# Nanobody recognition of a bacterial OmpA-like domain

The target is a bacterial OmpA-like domain-containing protein: MIDLPADILFDFDKAILRADAEQSLRKAAELLGSYPTAPVKVNGHTDGKGSDAYNDPLSLRRAQAVATWLKKNSGRGSTVAGLGKRRPVADNANADGSDNPDGRQRNRRVEIVIQPAAPKAATQE

The starting nanobody, numbered sequentially like the target: QVQLQESGGGLVQAGGSLRLSCAASAADFGSYDMGWYRQAPGKERAAAAAAFSDGDTVAADSVKGRFTISRDNAKNTVYLQMNSLKPEDTAVYYCAAWRAEDMDRAYWGQGTQVTVSS

Computed backbone of the complex, before any changes:
Amino acid sequence: MIDLPADILFDFDKAILRADAEQSLRKAAELLGSYPTAPVKVNGHTDGKGSDAYNDPLSLRRAQAVATWLKKNSGRGSTVAGLGKRRPVADNANADGSDNPDGRQRNRRVEIVIQPAAPKAATQE
Amino acid sequence: QVQLQESGGGLVQAGGSLRLSCAASAADFGSYDMGWYRQAPGKERAAAAAAFSDGDTVAADSVKGRFTISRDNAKNTVYLQMNSLKPEDTAVYYCAAWRAEDMDRAYWGQGTQVTVSS
């Protein structure tokens, strides 16, 4: 699994890849080359700010941008999901309810999932 | 304030088609992003497709190639054409509207049930 911070890939509220994101994406594509037959899934995630209505499509659009880049630049196909804010890896807020910007930054990410021992069908969505 | 009303849901056989409509009461409809969300039994509500105010669209992989979102800004309406329906498409489908400028505020319709029999 490759986690790419969304702040490296996109500007705020955007799903167009930044020019300087290509270095990180080329490194990810190189790692994919070590697993040429494994199914690949690209999952987009946001932090906890904003509604599900805002975050779900943004995360999906971002995941699609990465997947399109991988297909175009490495020939690698993938499936995409936009998971919005539903799968945090860190707390968006501290226990006292105050904001946790470091946690929110960790949650703003695109995951590239490589499954070398994956089931015969990579996804059933 | 924006009010949304879905229509077009119902019972359909697998392989069939339905077209959902969402009529919006909004003074500046063209500035809103619009989307169709669905909540299947026992699952969280998730975006099926979205049509952004800039003209771009996205669709979840589970519906890509089968569902097409479109919008008619003159009629303040967004549509979801659903083809090749499968039992797993059974869900309550919700229309939503939002803007990036006010990402905490979203407007939701009441939902319309789509049931696909096998």

All structures and effects on binding are computational predictions, not measurements.

1. The first variant combines F52->L and D56->F in the binder's CDR2. In the parent sequence, F52 lies against target P57 and R61, while binder D56 touches R61 and forms a salt bridge with it. Predicted binding decreases sharply, and no reliable complex emerges. Losing an aromatic ring and a complementary charge together may leave the arginine poorly supported.

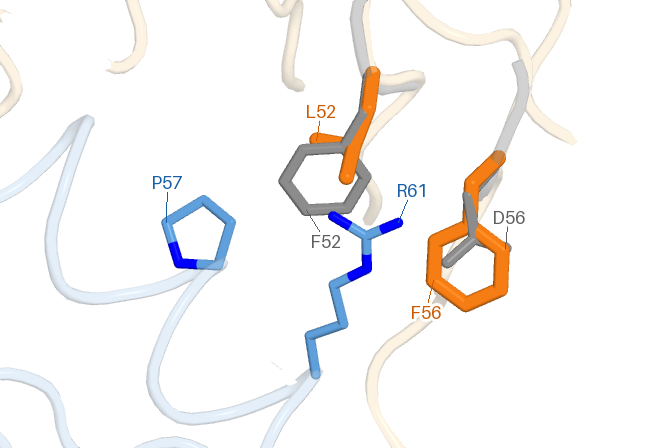
F52->L and D56->F overlaid on the parent's pose near target P57 and R61, with old side chains gray, new ones orange and target residues blue. Throughout, dashed lines are the polar contacts of just the one model drawn; the text follows the consensus of the predictions, so the two can differ.

2. D56->Q alone replaces the binder's charged partner for target R61 with a neutral amide. Modelled affinity is preserved, and the parent sequence stays. Q56 touches R61 and hydrogen-bonds to it, although binder Y37 loses target D56 and binder E44 loses its salt bridge to target R87. A polar partner seems sufficient at position 56.

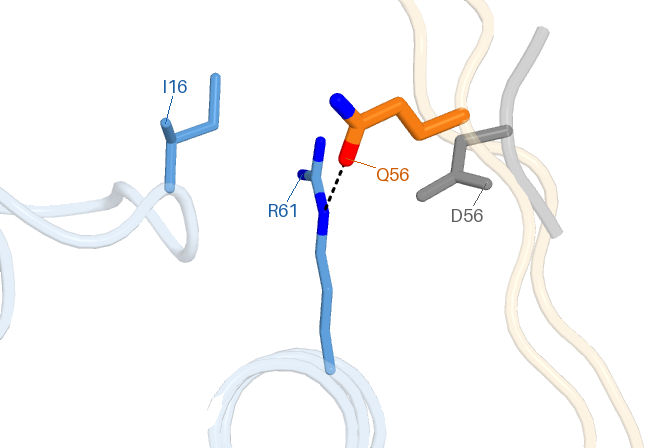
D56->Q with target I16 and R61.

3. A50->V, F52->L and R99->Y come together. Binder A50 and F52 both rest on target P57, F52 also meets R61, and binder R99 grazes target Y54. Engagement likely fades greatly, with no dependable pose. Branched side chains may fit badly around the proline, but no single mutation can be blamed.

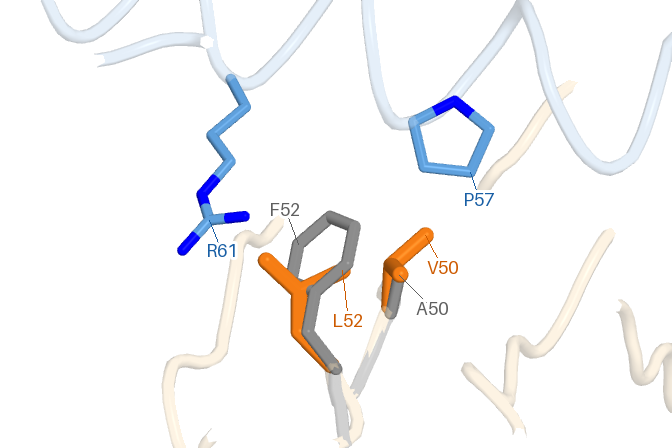
F52->L and A50->V overlaid on the parent's pose beside target P57 and R61.

4. F52->W and D56->E enlarge two binder residues that contact target R61, the first of which also covers P57. The variant is predicted to perform far worse than the parent sequence, and its placement is uncertain. Aromatic character and charge are both conserved, which suggests that shape or reach matters too.

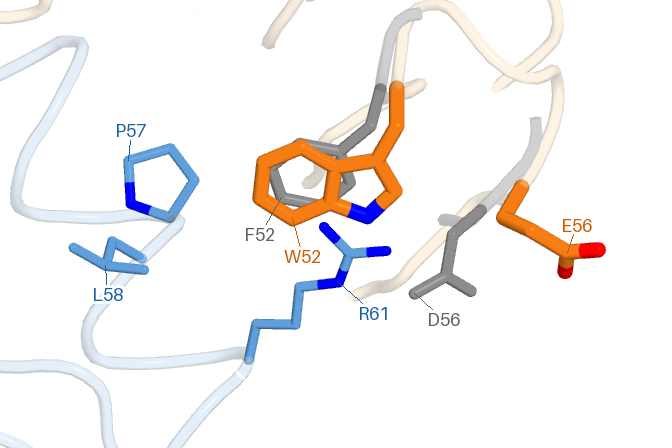
F52->W and D56->E overlaid on the parent's pose near target P57, L58 and R61.

5. This variant carries F52->Y, V58->D and M103->D. Binder F52 meets target P57 and R61, and V58 meets L60 and R61. In CDR3, M103 lies against target F12, G50 and Y54 while its backbone hydrogen-bonds to S51. The mutations appear to impair predicted binding severely, leaving no credible complex. Two carboxylates replace nonpolar contacts, and shedding their water is probably costly.

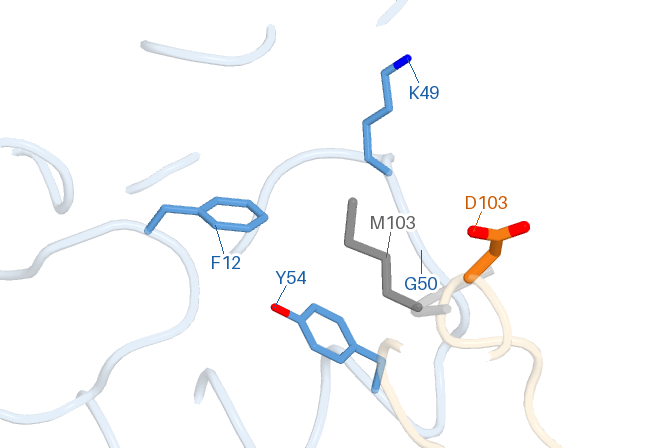
M103->D overlaid on the parent's pose among target F12, K49, G50 and Y54.

6. A50->L, F52->D and D54->E alter the binder's contacts with target P57 (from A50 and F52) and R61 (from F52 and a D54 salt bridge). The variant is expected to bind much less strongly, and it finds no settled orientation. Extra negative charge near the arginine apparently cannot offset the reshaped nonpolar surface.

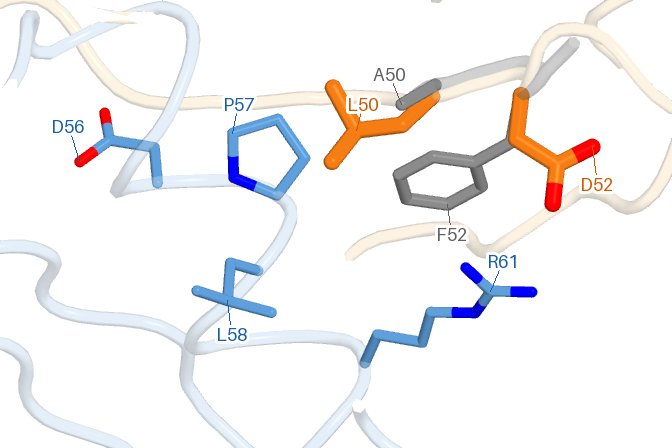
F52->D and A50->L overlaid on the parent's pose near target D56, P57, L58 and R61.

7. D104->N removes the charge from a binder residue that hydrogen-bonds to the backbone of target G50. Essentially no change in binding is predicted, and the parent sequence is kept. N104 makes the same bond, so the charge seems dispensable. Elsewhere, binder Y37 and E44 lose their links to target D56 and R87, respectively.

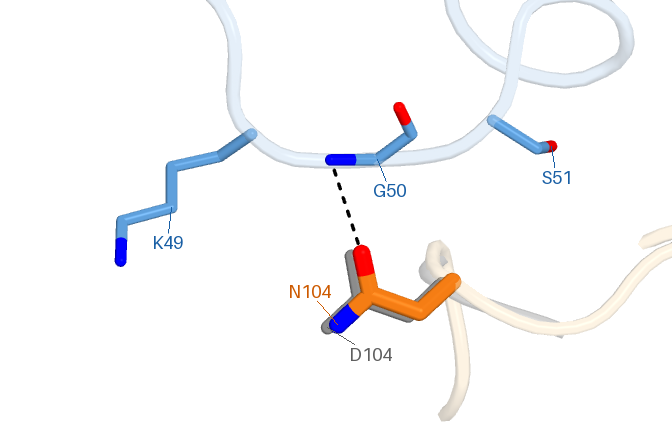
D104->N beside target K49, G50 and S51.

8. A96->T and A106->I enlarge two binder alanines at the edge of contact, A96 near target A53 and A106 near S51 and A53. Computed affinity drops steeply, and the binder cannot be placed with confidence. These slight contacts may mark tight clearance, or the branched residues may disturb CDR3 itself.

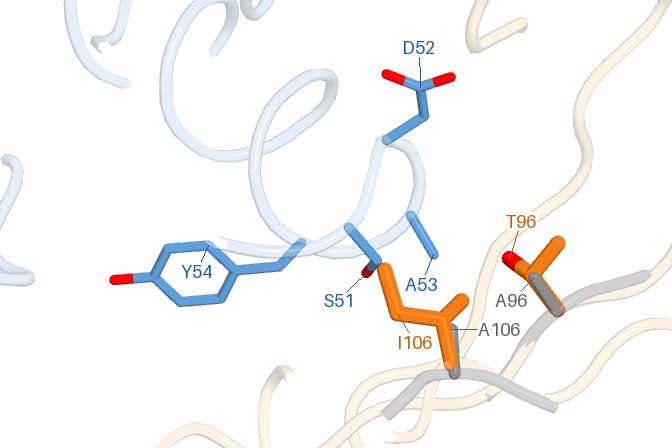
A106->I and A96->T overlaid on the parent's pose near target S51, D52, A53 and Y54.

9. A50->N and F52->I replace two binder residues that sit on target P57, with F52 also reaching R61. Engagement likely weakens greatly, and no trustworthy pose results. An amide against the proline ring, or branching close to the backbone at position 52, could spoil the fit.

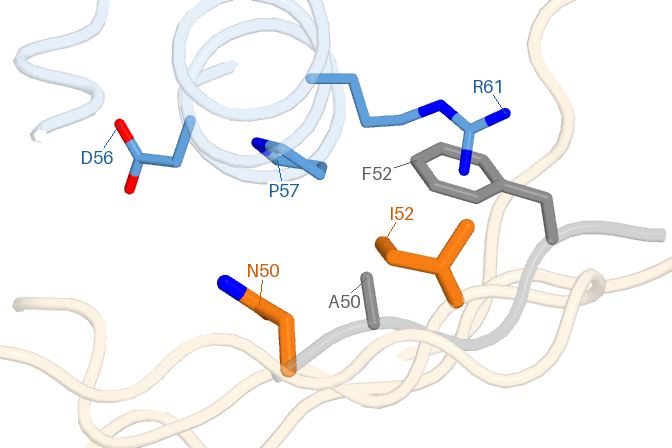
F52->I and A50->N with target D56, P57 and R61.

10. F52->W, D54->H and D104->M change the binder's cover over target P57 and R61, a salt bridge to R61 and the hydrogen bond to G50, respectively. Predicted performance falls far below that of the parent sequence, without a well-defined complex. Two polar interactions are put at risk while a larger ring must be accommodated, and any of these could contribute.

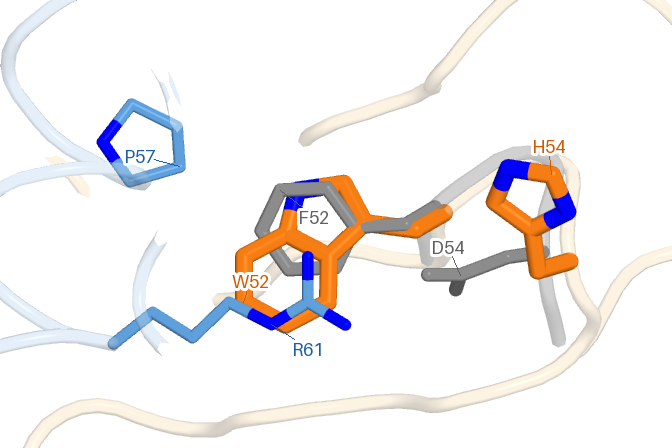
F52->W and D54->H overlaid on the parent's pose beside target P57 and R61.

11. A50->V, D104->N and A106->D affect binder residues that respectively touch target P57, bond to G50 and brush S51 and A53. The combination appears to impair modelled binding. V50 and N104 keep those contacts, and D106 presses against S51 and A53. However, binder Y37 loses its packing on target A53 and P57, and binder M103 loses target F12. Since D104->N alone is neutral, the enlarged alanines are the likelier cause, perhaps by shifting the binder.

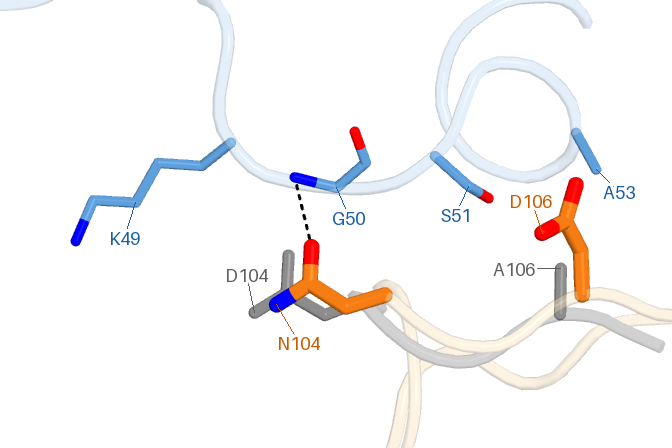
D104->N and A106->D with target K49, G50, S51 and A53.

12. Next come V58->L, A96->L and D104->M. Binder V58 contacts target L60 and R61, A96 skims A53, and D104 bonds to the G50 backbone. The variant is predicted to bind far less strongly and has no convincing pose. Added nonpolar bulk may crowd the surface, and methionine is a poor substitute for a hydrogen-bonding carboxylate.

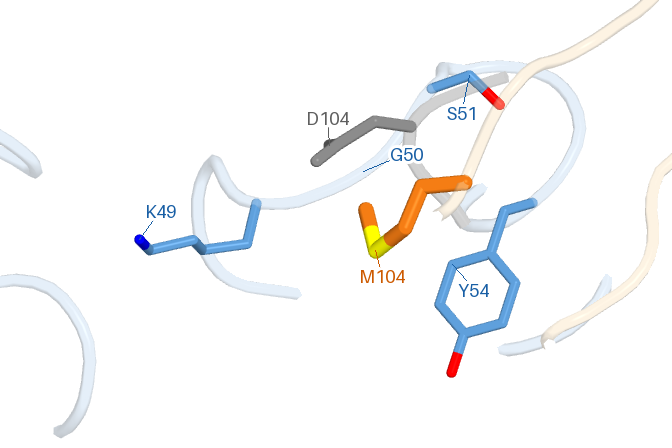
D104->M overlaid on the parent's pose near target K49, G50, S51 and Y54.

13. F52->M alone exchanges the binder's ring over target P57 and R61 for a flexible, unbranched chain. Predicted binding increases, and this variant becomes the parent sequence. M52 touches only R61. Packing also lapses between binder Y37 and target D56, binder D56 and target R61, and binder M103 and target F12. Methionine may conform well to the arginine's aliphatic stem, but the contacts alone do not explain the gain.

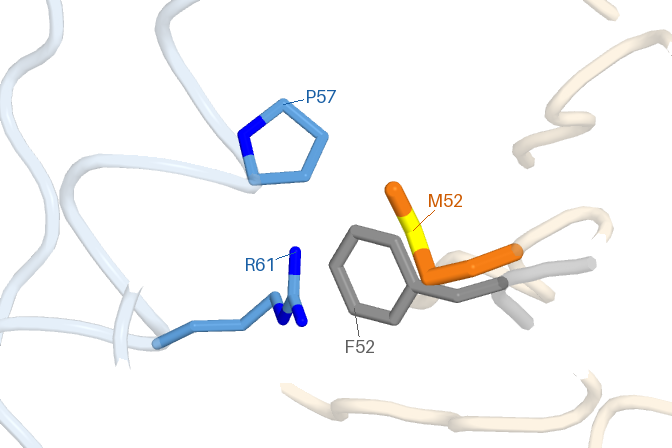
F52->M beside target P57 and R61.

14. D56->N, V58->F and M103->I are made on the M52 background. Binder D56 pairs with target R61, V58 touches L60 and R61, and M103 contacts G50, S51 and Y54. Modelled affinity falls sharply, with no reliable docking. Given that another amide is tolerated at 56, the bulk at 58 or the branching at 103 seems more suspect.

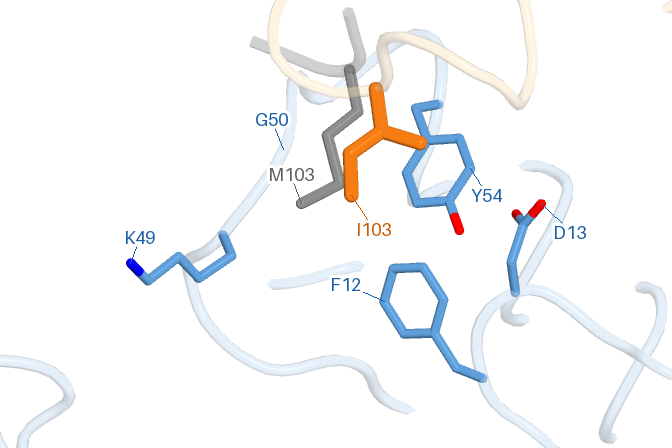
M103->I with target F12, D13, K49, G50 and Y54.

15. D104->Q and A106->M lengthen the binder's partner for target G50 and the small residue beside target S51 and A53. Engagement likely fades markedly, and the complex is left unresolved. Glutamine may overreach a bond that aspartate and asparagine both make, or methionine may lack room.

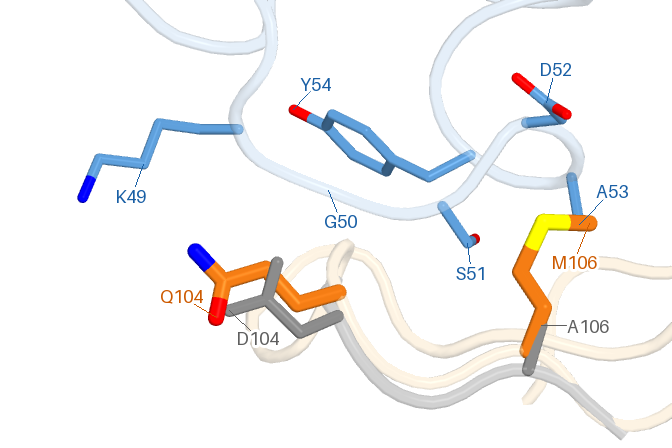
D104->Q and A106->M overlaid on the parent's pose near target K49 through Y54.

16. M34->I changes a binder CDR1 residue with no stable target contact. The variant is predicted to perform on par with the parent sequence and is not carried forward. I34 makes no stable contact either, consistent with a conservative exchange away from the interface.

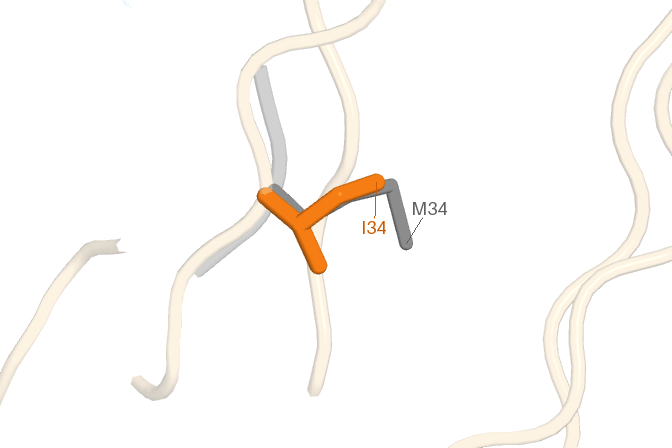
M34->I, with no target residue close enough to be drawn.

17. M52->Y and M103->F introduce rings where the binder's methionines meet target R61 and target G50, S51 and Y54, respectively. Together they appear to improve predicted binding, and both enter the parent sequence. Y52 stays on R61, while F103 keeps the methionine's contacts and adds target F12 and K49. Binder A47 now touches target D56, and the backbone of binder A59 replaces K64 in bonding to target Q64. Broader packing at 103 may help, though neither mutation is isolated. The tolerance of Y52 here points to the aspartates as the trouble in variant 5.

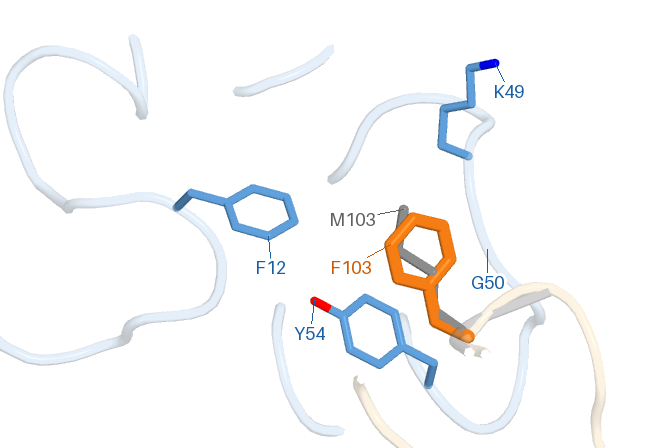
M103->F among target F12, K49, G50 and Y54.

18. D33->S accompanies the reversions Y52->M and F103->M. Binder D33 has no persistent target contact, Y52 rests on target R61, and F103 touches target F12, K49, G50, S51 and Y54. The variant is predicted to bind more strongly and becomes the parent sequence. M52 keeps R61, and M103 keeps all but F12. Binder V58 gains target P57, and binder A47 shifts its packing from target D56 to P57. Only D33->S separates this sequence from variant 13, so it probably accounts for the advance. Since S33 makes no steady contact, the effect is presumably indirect, perhaps through charge or loop shape.

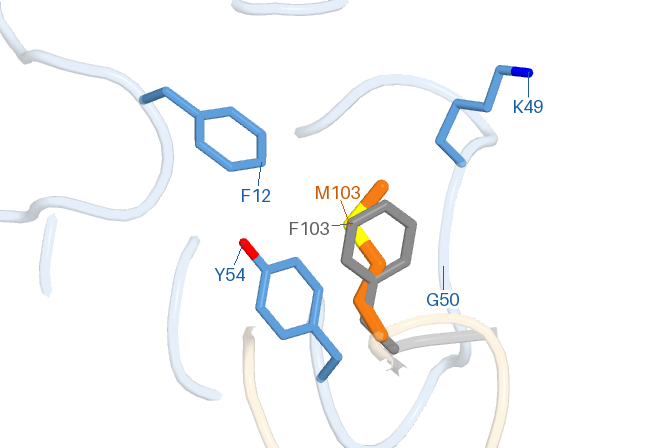
F103->M with target F12, K49, G50 and Y54.

The best design is variant 18, which differs from the start by D33->S and F52->M. It has a confidently modelled interface and is predicted to bind far better: QVQLQESGGGLVQAGGSLRLSCAASAADFGSYSMGWYRQAPGKERAAAAAAMSDGDTVAADSVKGRFTISRDNAKNTVYLQMNSLKPEDTAVYYCAAWRAEDMDRAYWGQGTQVTVSS

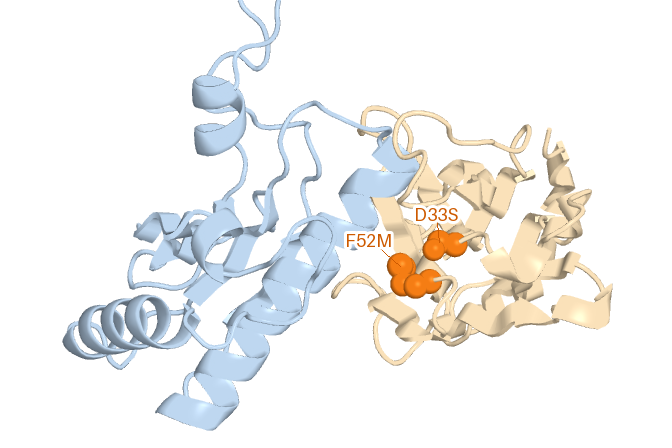
The final complex, with the target pale blue, the binder pale orange and side chains that differ from the start shown as orange spheres.

The predictions favor a binder that fits closely along the target's helical surface from A53 to Q64. Binder Y37, W98 and W108 supply aromatic cover for target A53, with Y37 and W98 also reaching P57, alongside compact A47, A50 and V58. Target R61 is best served by methionine at binder position 52, with tyrosine workable in one combination, and by aspartate or glutamine at 56.

At the target's K49 to S51 loop, the models favor methionine or phenylalanine at binder position 103, with backbone bonds to S51, and aspartate or asparagine at 104. Away from the contacts, serine is preferred to aspartate at 33. Binder E44 pairs with target R86 and R87, and binder D61 bonds to the backbone of target V80, though neither is varied here.

The predictions discourage enlarging binder positions 50, 58, 96 and 106, placing carboxylates at 58 or 103, lengthening 104, and using leucine, isoleucine, tryptophan or aspartate at 52. These cautions all come from combined mutations, so each remains provisional for the individual residue.